# Nanobody mutations at a helix and loop site of an RNase A-like domain

A surface that mixes exposed hydrocarbon with charge poses a chemical problem: a binder must cover the nonpolar patches without stranding polar groups away from water. The RNase A-like domain-containing protein of Acetobacter papayae presents such a site. A helical face carrying aliphatic and acidic side chains lies near loops that offer charged residues and backbone hydrogen-bonding groups.

Target sequence: MQEGRTLPRADTGGYLTASGQPSSSNHEVGGYTLQRHVYLTKADIEERFTKEKHFAVSLFLSKEDAERAIHKVLVDNSDKIEDWLTHTGVGARLEIEGYISGKGAVVIESVNRQHKAARRIRVTIVSKELRGMAYYIHTVRLYQ

The binder is a 112-residue nanobody (VHH).

Starting sequence: EVQLVESGGGLVQAGGSLRLSCVASGITRISKVLAWYRQPPGNERDWVATINTNSTRYADSVKGRFTVSRDNAKNTLYLQMNSLEPEDTATYYCWDSVRFIWGQGTLVTVSS

Predicted starting complex, target first:
């Protein structure tokens, strides 16, 4: 799959991963990622193909799957994130990538609506310190 | 394995002081952004204070009474709590916002 062709943008500002992580921002901002990638109906998916002209639509199968996948990528990249935070200003962006299990996320291709396991993830984070949070999640992309 | 361990909690009379510590192990350098949270009995965790390299921030309820600080050579985060009130009774947790790691918590009980 070509990068960027399945680019559903998600602005999750303050989205949190894994149970037990505190964040008041989950009530205000994390909903965008959930709405765009978790709480999709069949009609929402068709609208992305027909009106938004996406070549693919990606989604997590549950909130827990999304939190687990994003958390893993952030943790696996924690040294890179820490180094970046040391040298960056407010509003800077960083893209991080990782592999995920493929059990909790799918890519639905517009051709024949084929369902494929999502095994790769890319997360864009933005440097913003708020209430114990060092950054927030701007965009999440899923790939085969 | 990276671990955060809080200590310094206990029973204290209203108006008293305590100093909490959070020691990070399994890393060579503690994260740029660290925070203290607290969970009062039967309630959700509330943010208390945040420290980064060159600034601190506090919840309104603790401003002027609590001070967060860090000693990077010891991989340790501190919370100095003065003028304690019964409403400060909670389990206090340190939080690493880069590695997404909680400490195990230390209980502070403030009696009237």
């Amino acid at each position: 799959m070509q990068e960027g062709r399945t680019l559903p943008r998600a602005d999750t500002g303050g989205y949190l991963t894994a149970s037990g992580q505190p964040s008041s921002s989950n009530h205000e901002v994390g909903g965008y990622t959930l709405q765009r990638h978790v709480y999709l109906t069949k009609a929402d998916i068709e609208e992305r193909f027909t009106k938004e002209k996406h070549f693919a639509v990606s989604l997590f199968l549950s909130k827990e799957d999304a939190e687990r996948a994003i958390h893993k990528v952030l943790v696996d990249n924690s040294d890179k994130i820490e180094d970046w935070l040391t040298h960056t200003g407010v509003g800077a962006r960083l893209e991080i990538e990782g592999y995920i299990s493929g059990k909790g996320a799918v890519v639905i291709e517009s051709v024949n609506r084929q369902h494929k396991a999502a095994r790769r993830i890319r997360v864009t984070i933005v440097s913003k310190e708020l209430r114990g949070m060092a950054y927030y999640i701007h965009t999440v992309r899923l790939y085969q | 394995e990276v671990q955060l361990v809080e200590s310094g909690g206990g029973l204290v009379q209203a108006g008293g002081s305590l100093r909490l510590s959070c020691v990070a192990s399994g890393i060579t350098r503690i994260s740029k952004v660290l925070a203290w949270y607290r969970q009062p009995p039967g309630n959700e965790r509330d943010w208390v204070a945040t420290i980064n390299t060159n600034s601190t921030r506090y919840a309104d309820s603790v401003k002027g009474r609590f001070t967060v600080s860090r000693d990077n050579a010891k991989n340790t985060l501190y919370l100095q709590m003065n003028s304690l009130e019964p409403e400060d009774t909670a389990t206090y947790y340190c939080w690493d916002s880069v590695r997404f790691i909680w400490g195990q918590g230390t209980l502070v009980t403030v009696s009237s």

All structures and binding effects here are model predictions, and experiments might show otherwise. Numbering is sequential along each chain, rather than by an antibody scheme.

Initially, the nanobody's CDR3 residues V98, R99 and F100 meet the target helix spanning H71 to T86. Its CDR1 reaches target E82 and A134, while CDR2 and the framework engage the target loop from E129 to A134. All mutations are in the nanobody. Each variant is built on and compared with the incumbent, the best design up to that point.

## 1. K32L and V33Y

With K32L and V33Y in CDR1, predicted binding is improved. L32 keeps the backbone hydrogen bond to target E82, although the lysine's packing there is lost. V33 packs only against target A134, whereas Y33 also covers E82, L85 and T86 and hydrogen-bonds to the L85 backbone. A ring large enough to span helix and loop is a plausible source of the gain, but the mutations are not tested separately. Both are carried forward.

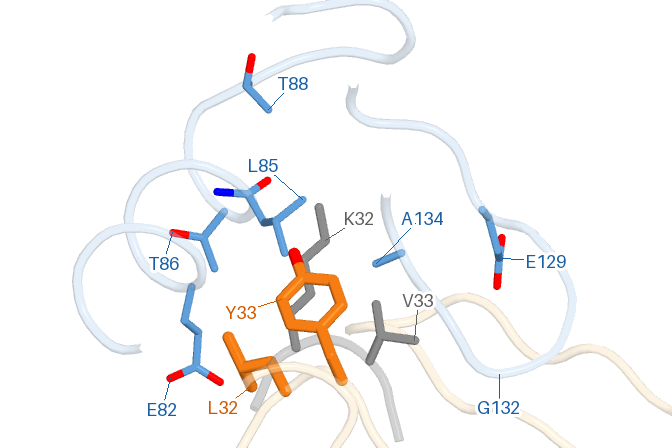
V33Y and K32L near target E82, L85, T86 and A134, with old side chains in gray, new ones in orange and target residues in blue. The close-ups each come from a single predicted structure, whose polar contacts are dashed; the text goes by what most predictions agree on, which may be fewer bonds.

## 2. T50I

The CDR2 mutation T50I ranks lower and is discarded. T50 hydrogen-bonds to the backbone of target R131, while isoleucine, which has no hydroxyl, packs against target E129. The pose shifts, and the nanobody's Y33 and Y37 lose packing on target T86 and P22, respectively. This wider disturbance may matter more than the missing bond.

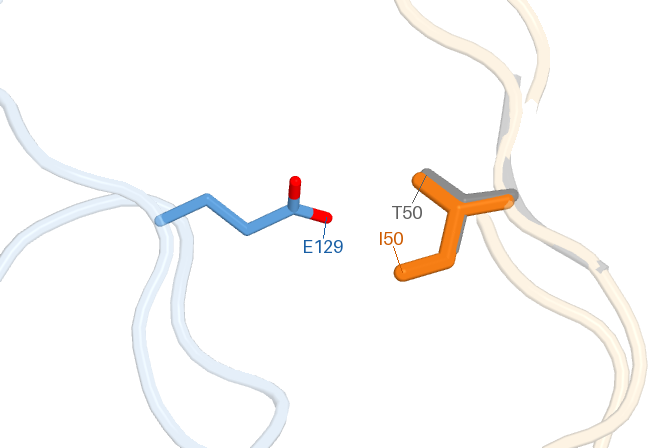
T50I beside target E129, with the old binder superimposed on the new pose.

## 3. R99E and F100T

Combining R99E and F100T in CDR3 is expected to give a far weaker binder, and no reliable pose emerges. In the incumbent, R99 forms salt bridges with target D79 and E82, and F100 packs against target H71, L74, V75 and M133. Glutamate would face like charges, and threonine would cover much less nonpolar surface. Either could be responsible, and neither is kept.

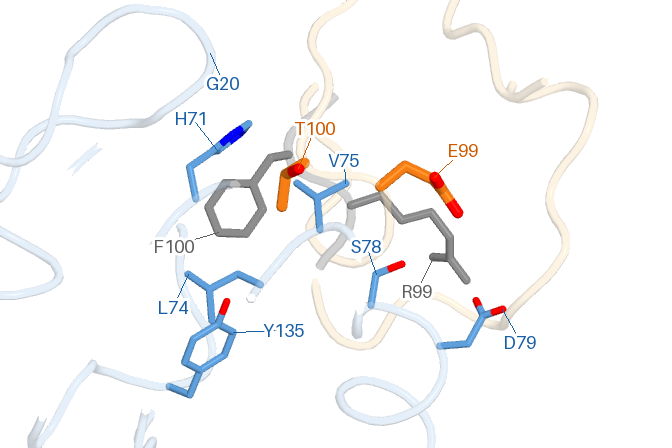
F100T and R99E near target H71, L74, V75 and D79, with the variant superimposed on the earlier design's pose.

## 4. V98R

V98R greatly reduces predicted binding and is dropped. V98 sits in CDR3 against target S78 and E82, but the arginine variant cannot be placed with confidence. Although nearby acids might seem to invite a positive charge, the space against the helix probably suits a compact nonpolar side chain better.

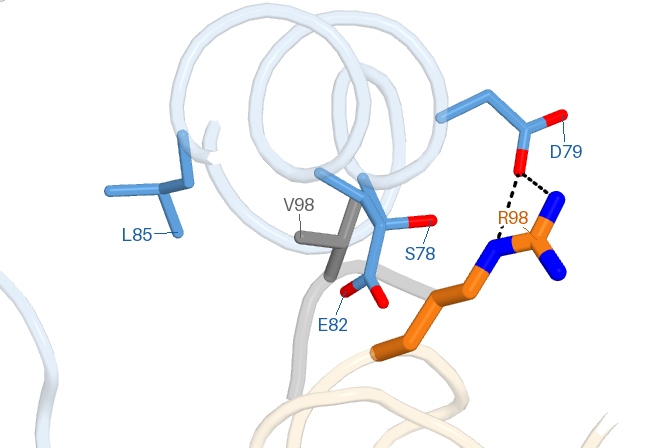
V98R beside target S78, D79, E82 and L85.

## 5. A35Y and R99H

The variant carrying A35Y and R99H ranks far lower, with no dependable pose. A35, in CDR1, only grazes target G132, and a tyrosine there may crowd the loop. At position 99, the shorter and mostly neutral histidine is a poor substitute in salt bridges to target D79 and E82. The two effects cannot be separated, and the incumbent stands.

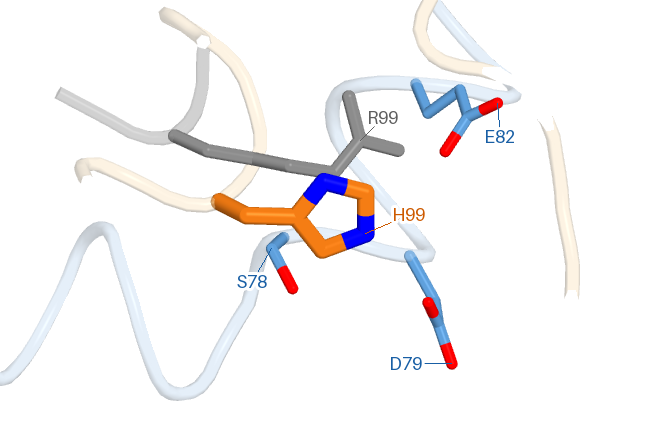
R99H near target S78, D79 and E82.

## 6. R99N

On its own, R99N is expected to reduce affinity. Asparagine gives up the salt bridges to target D79 and E82 and makes only glancing contact with H71, V75 and S78. The neighboring nanobody residue F100 also loses its packing on target V75. Arginine's reach, its charge or both appear useful along this helix, and R99 stays.

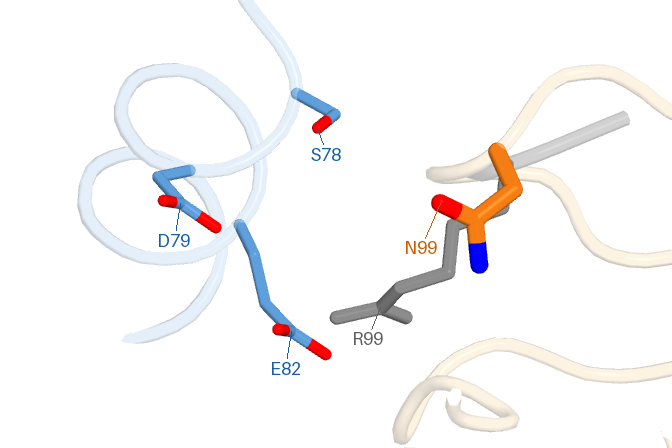
R99N near target S78, D79 and E82.

## 7. F100M

Predicted binding is improved by F100M, which enters the incumbent. Phenylalanine packs against target H71, L74, V75 and M133, whereas methionine keeps L74 and reaches Y135 and I137. As the pose shifts, the nanobody's V98 gains packing on target I81 and a backbone hydrogen bond to Y135. A flexible nonpolar chain may let CDR3 settle better between helix and strand. The gain comes even though R99 loses its salt bridge to target D79.

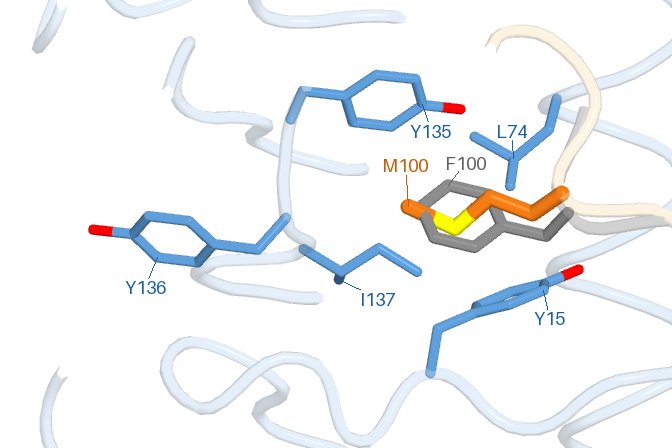
F100M near target Y15, L74, Y135 and I137, with the old binder superimposed on the new pose.

## 8. Y33E

Y33E is expected to be a much weaker binder and is rejected. Y33 covers target E82, L85, T86 and A134 and hydrogen-bonds to the L85 backbone, while the glutamate variant has no convincing pose. Removing the ring and placing a carboxylate near target E82 would plausibly cost packing and add repulsion at once.

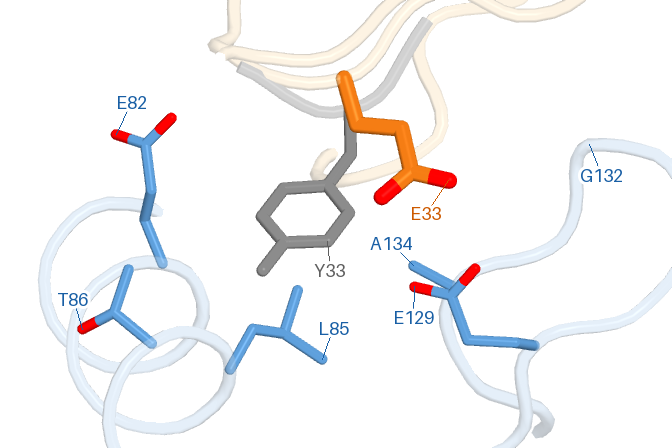
Y33E near target E82, L85, T86 and A134.

## 9. I101H

With I101H in CDR3, predicted binding is reduced. I101 lightly touches target H71 and V75, and histidine makes no consistent contact. In the shifted pose, nanobody R99 gains a salt bridge to target E82, but L32 loses packing on that residue and N52 loses a hydrogen bond to target E129. These mixed changes do not clearly explain the result. Isoleucine is retained.

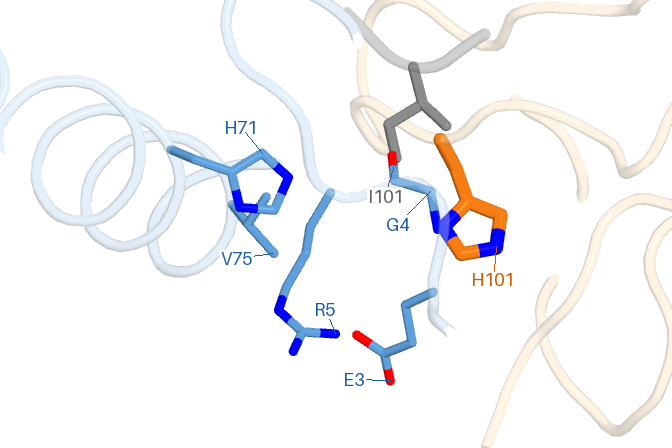
I101H near target R5, H71 and V75.

## 10. A35G and R57K

Together, A35G and R57K leave predicted binding essentially unchanged. Glycine loses the faint contact of A35 with target G132, while lysine at position 57 in CDR2 preserves the salt bridge to target E129. The pose moves, trading some contacts for others. Either basic side chain appears able to pair with this glutamate, but the incumbent is not replaced.

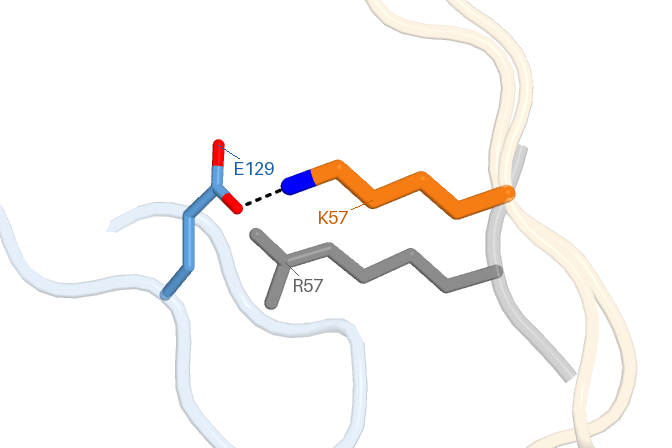
R57K beside target E129.

## 11. S55G and S97A

The pair S55G and S97A is expected to enhance affinity, and both are carried forward. Position 55, in CDR2, has no persistent target contact before or after. In CDR3, S97 hydrogen-bonds to the backbone of target G132, whereas alanine only brushes G132, A134 and Y135. The pose shifts, and target G132 gains a backbone hydrogen bond from nanobody Y37 and packing from W95. A smaller residue may let the target loop seat differently, although an indirect effect of G55 cannot be excluded.

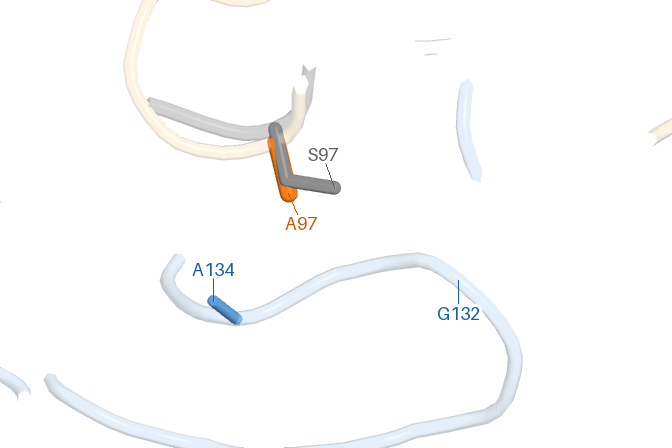
S97A beside target G132 and A134.

## 12. Y33F and N54S

The Y33F and N54S variant ranks about level with the incumbent and is not adopted. F33 still packs against target E82, L85 and A134, but loses the T86 packing and the hydrogen bonds to the L85 and T86 backbone. In CDR2, S54 gives up a marginal contact with target E129. Unless the mutations offset each other, the ring at position 33 seems to matter more than its hydroxyl.

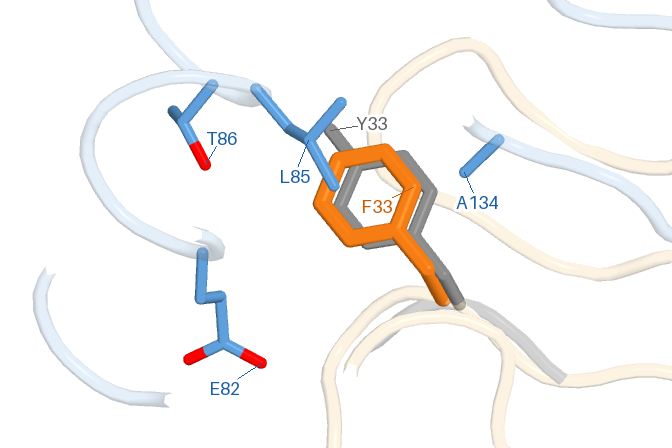
Y33F near target E82, L85, T86 and A134.

## 13. W95Y

Predicted binding is about the same with W95Y in CDR3. Tryptophan hydrogen-bonds to the backbone of target G132 and packs against G132 and M133. Tyrosine packs against target P22 instead, and nanobody W102 picks up target S24. The new contacts may compensate for the old, and W95 remains.

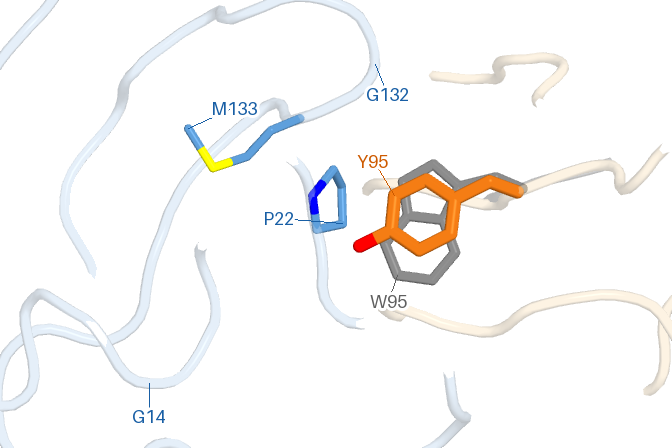
W95Y near target P22, G132 and M133.

## 14. W95F

W95F also makes no appreciable difference to predicted binding and is set aside. Phenylalanine keeps the packing on target M133 but loses both the packing and the hydrogen bond at G132. Taken with the tyrosine variant, this suggests that a smaller aromatic ring suffices and that the indole hydrogen bond is dispensable.

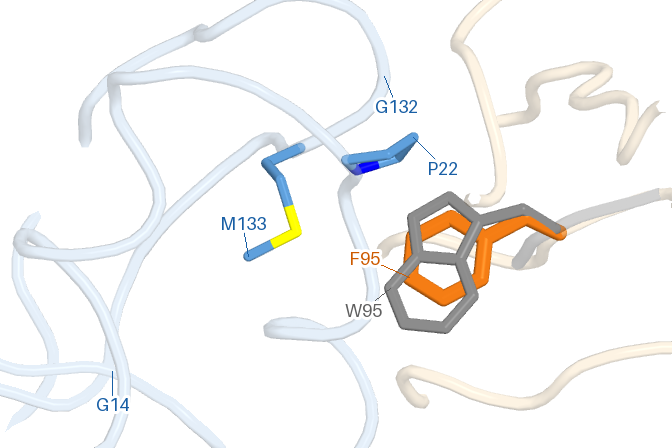
W95F near target P22, G132 and M133.

## 15. T50Y

T50Y ranks alongside the incumbent without displacing it. The hydrogen bond to the target R131 backbone gives way to packing on target E129 and G132, while nanobody W95 loses its own packing on G132. Position 50 can apparently accept a large ring and forgo that bond. The earlier T50I result may therefore reflect the particular fit of isoleucine, or the different incumbent it was made in.

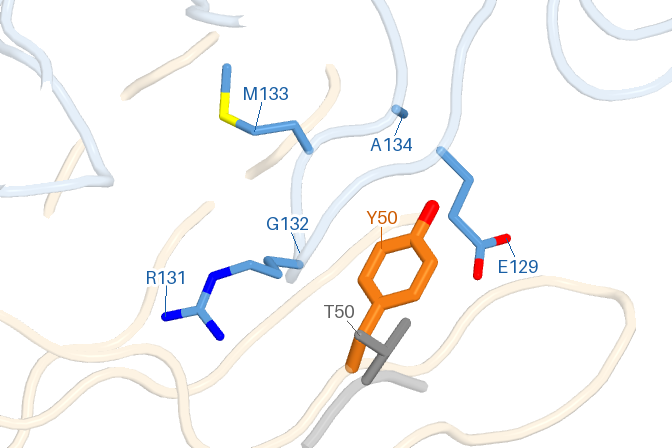
T50Y near target E129, R131 and G132.

## 16. S31E and R57L

Predicted binding is sharply reduced by S31E with R57L, and neither is kept. In CDR1, S31 lies at the edge of contact with target E82, while R57 packs against target E129 and forms a salt bridge with it. Neither replacement maintains a contact. The pose shifts, and nanobody L32 and Y33 lose interactions with target E82. Repulsion near that acid and loss of the E129 pairing are both plausible causes.

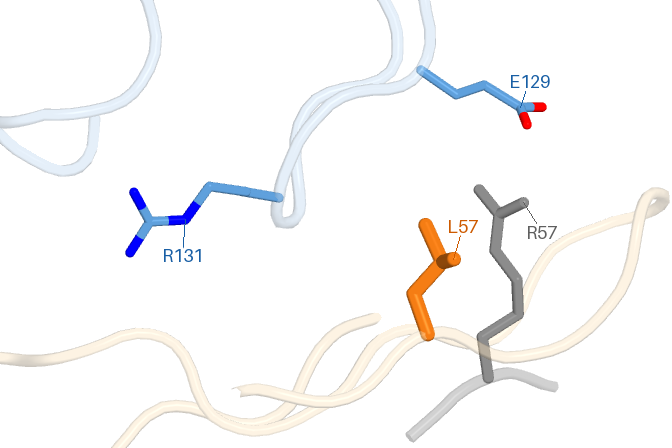
R57L near target E129 and R131.

## 17. S31N and R99H

A much weaker binder is expected from S31N with R99H, and the variant yields no trustworthy pose. In the incumbent, S31 just reaches target E82, and R99 packs along target V75 and S78, so arginine may contribute through its long chain as well as its charge. Both variants containing R99H fare badly, but neither isolates it. The incumbent is unchanged.

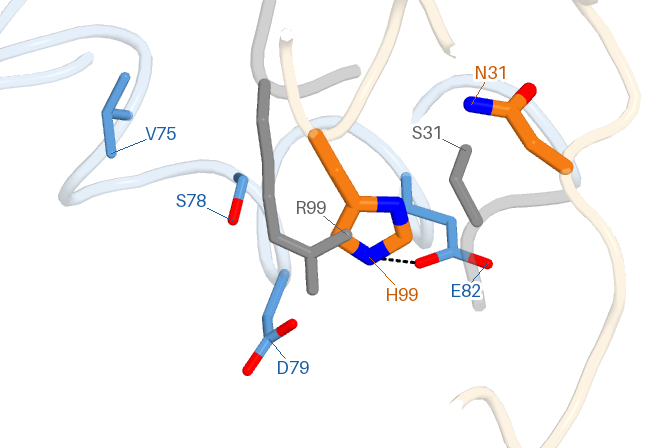
R99H and S31N near target V75, S78, D79 and E82.

## 18. Y33I and R57W

The combination of Y33I and R57W ranks far lower and is discarded. Of the tyrosine's contacts with target E82, L85, T86 and A134, isoleucine retains only packing on L85. Tryptophan at position 57 makes no lasting contact, forfeiting the salt bridge to target E129. A new salt bridge between nanobody R29 and target D79 apparently cannot offset these losses, whose separate costs are unknown.

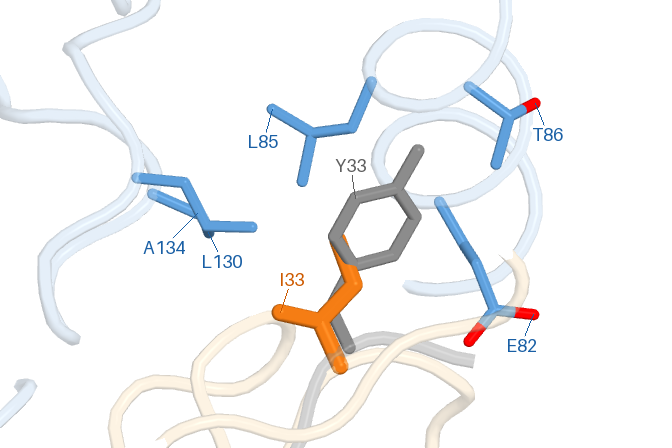
Y33I near target E82, L85, T86 and A134.

## Final design

The best design is variant 11, which carries K32L, V33Y, S55G, S97A and F100M. It ranks far higher than the starting nanobody, and its interface is predicted with confidence.

Final sequence: EVQLVESGGGLVQAGGSLRLSCVASGITRISLYLAWYRQPPGNERDWVATINTNGTRYADSVKGRFTVSRDNAKNTLYLQMNSLEPEDTATYYCWDAVRMIWGQGTLVTVSS

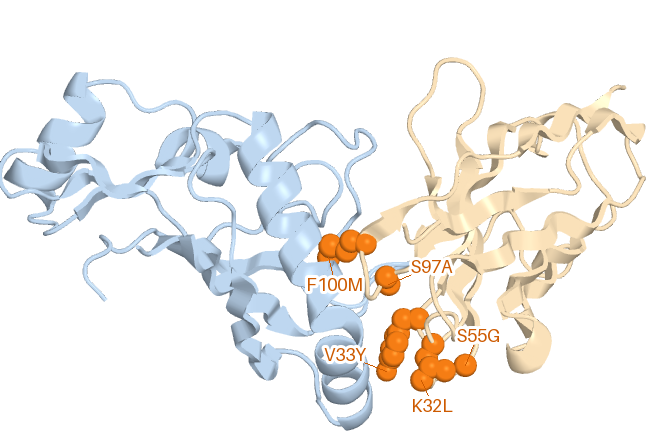
The final complex, with the target in pale blue, the binder in pale orange and side chains that differ from the start as orange spheres.

## What the predictions favor

Along the target helix, the predictions favor shaped, largely nonpolar contacts. Nanobody position 33 suits an aromatic ring spanning target E82, L85 and A134. Position 98 suits compact valine against target S78, I81 and E82, and position 100 favors methionine over phenylalanine, reaching target Y15, L74 and Y135. Arginine is preferred at 99, where it finally lies along target V75 and S78, and isoleucine is preferred to histidine at 101, beside target H71.

At the target loop, the predictions favor arginine or lysine at nanobody position 57 to pair with target E129, and an aromatic residue at 95. Small residues at 55 and 97 are favored as a pair, while position 50 accepts threonine or tyrosine. Framework residues Y37, W47 and W102 complete the interface at target P22, R131 and G132, although none is varied.

The main things to avoid are glutamate at nanobody position 33, arginine at 98, isoleucine at 50 and shorter polar replacements for R99. With less certainty, because the evidence comes from paired mutations, the predictions also disfavor other new acids near target D79 and E82, and nonpolar residues at nanobody position 57. Several hydrogen bonds can be lost without a predicted penalty, so overall fit against the helix and loop appears to be a better guide than any single bond.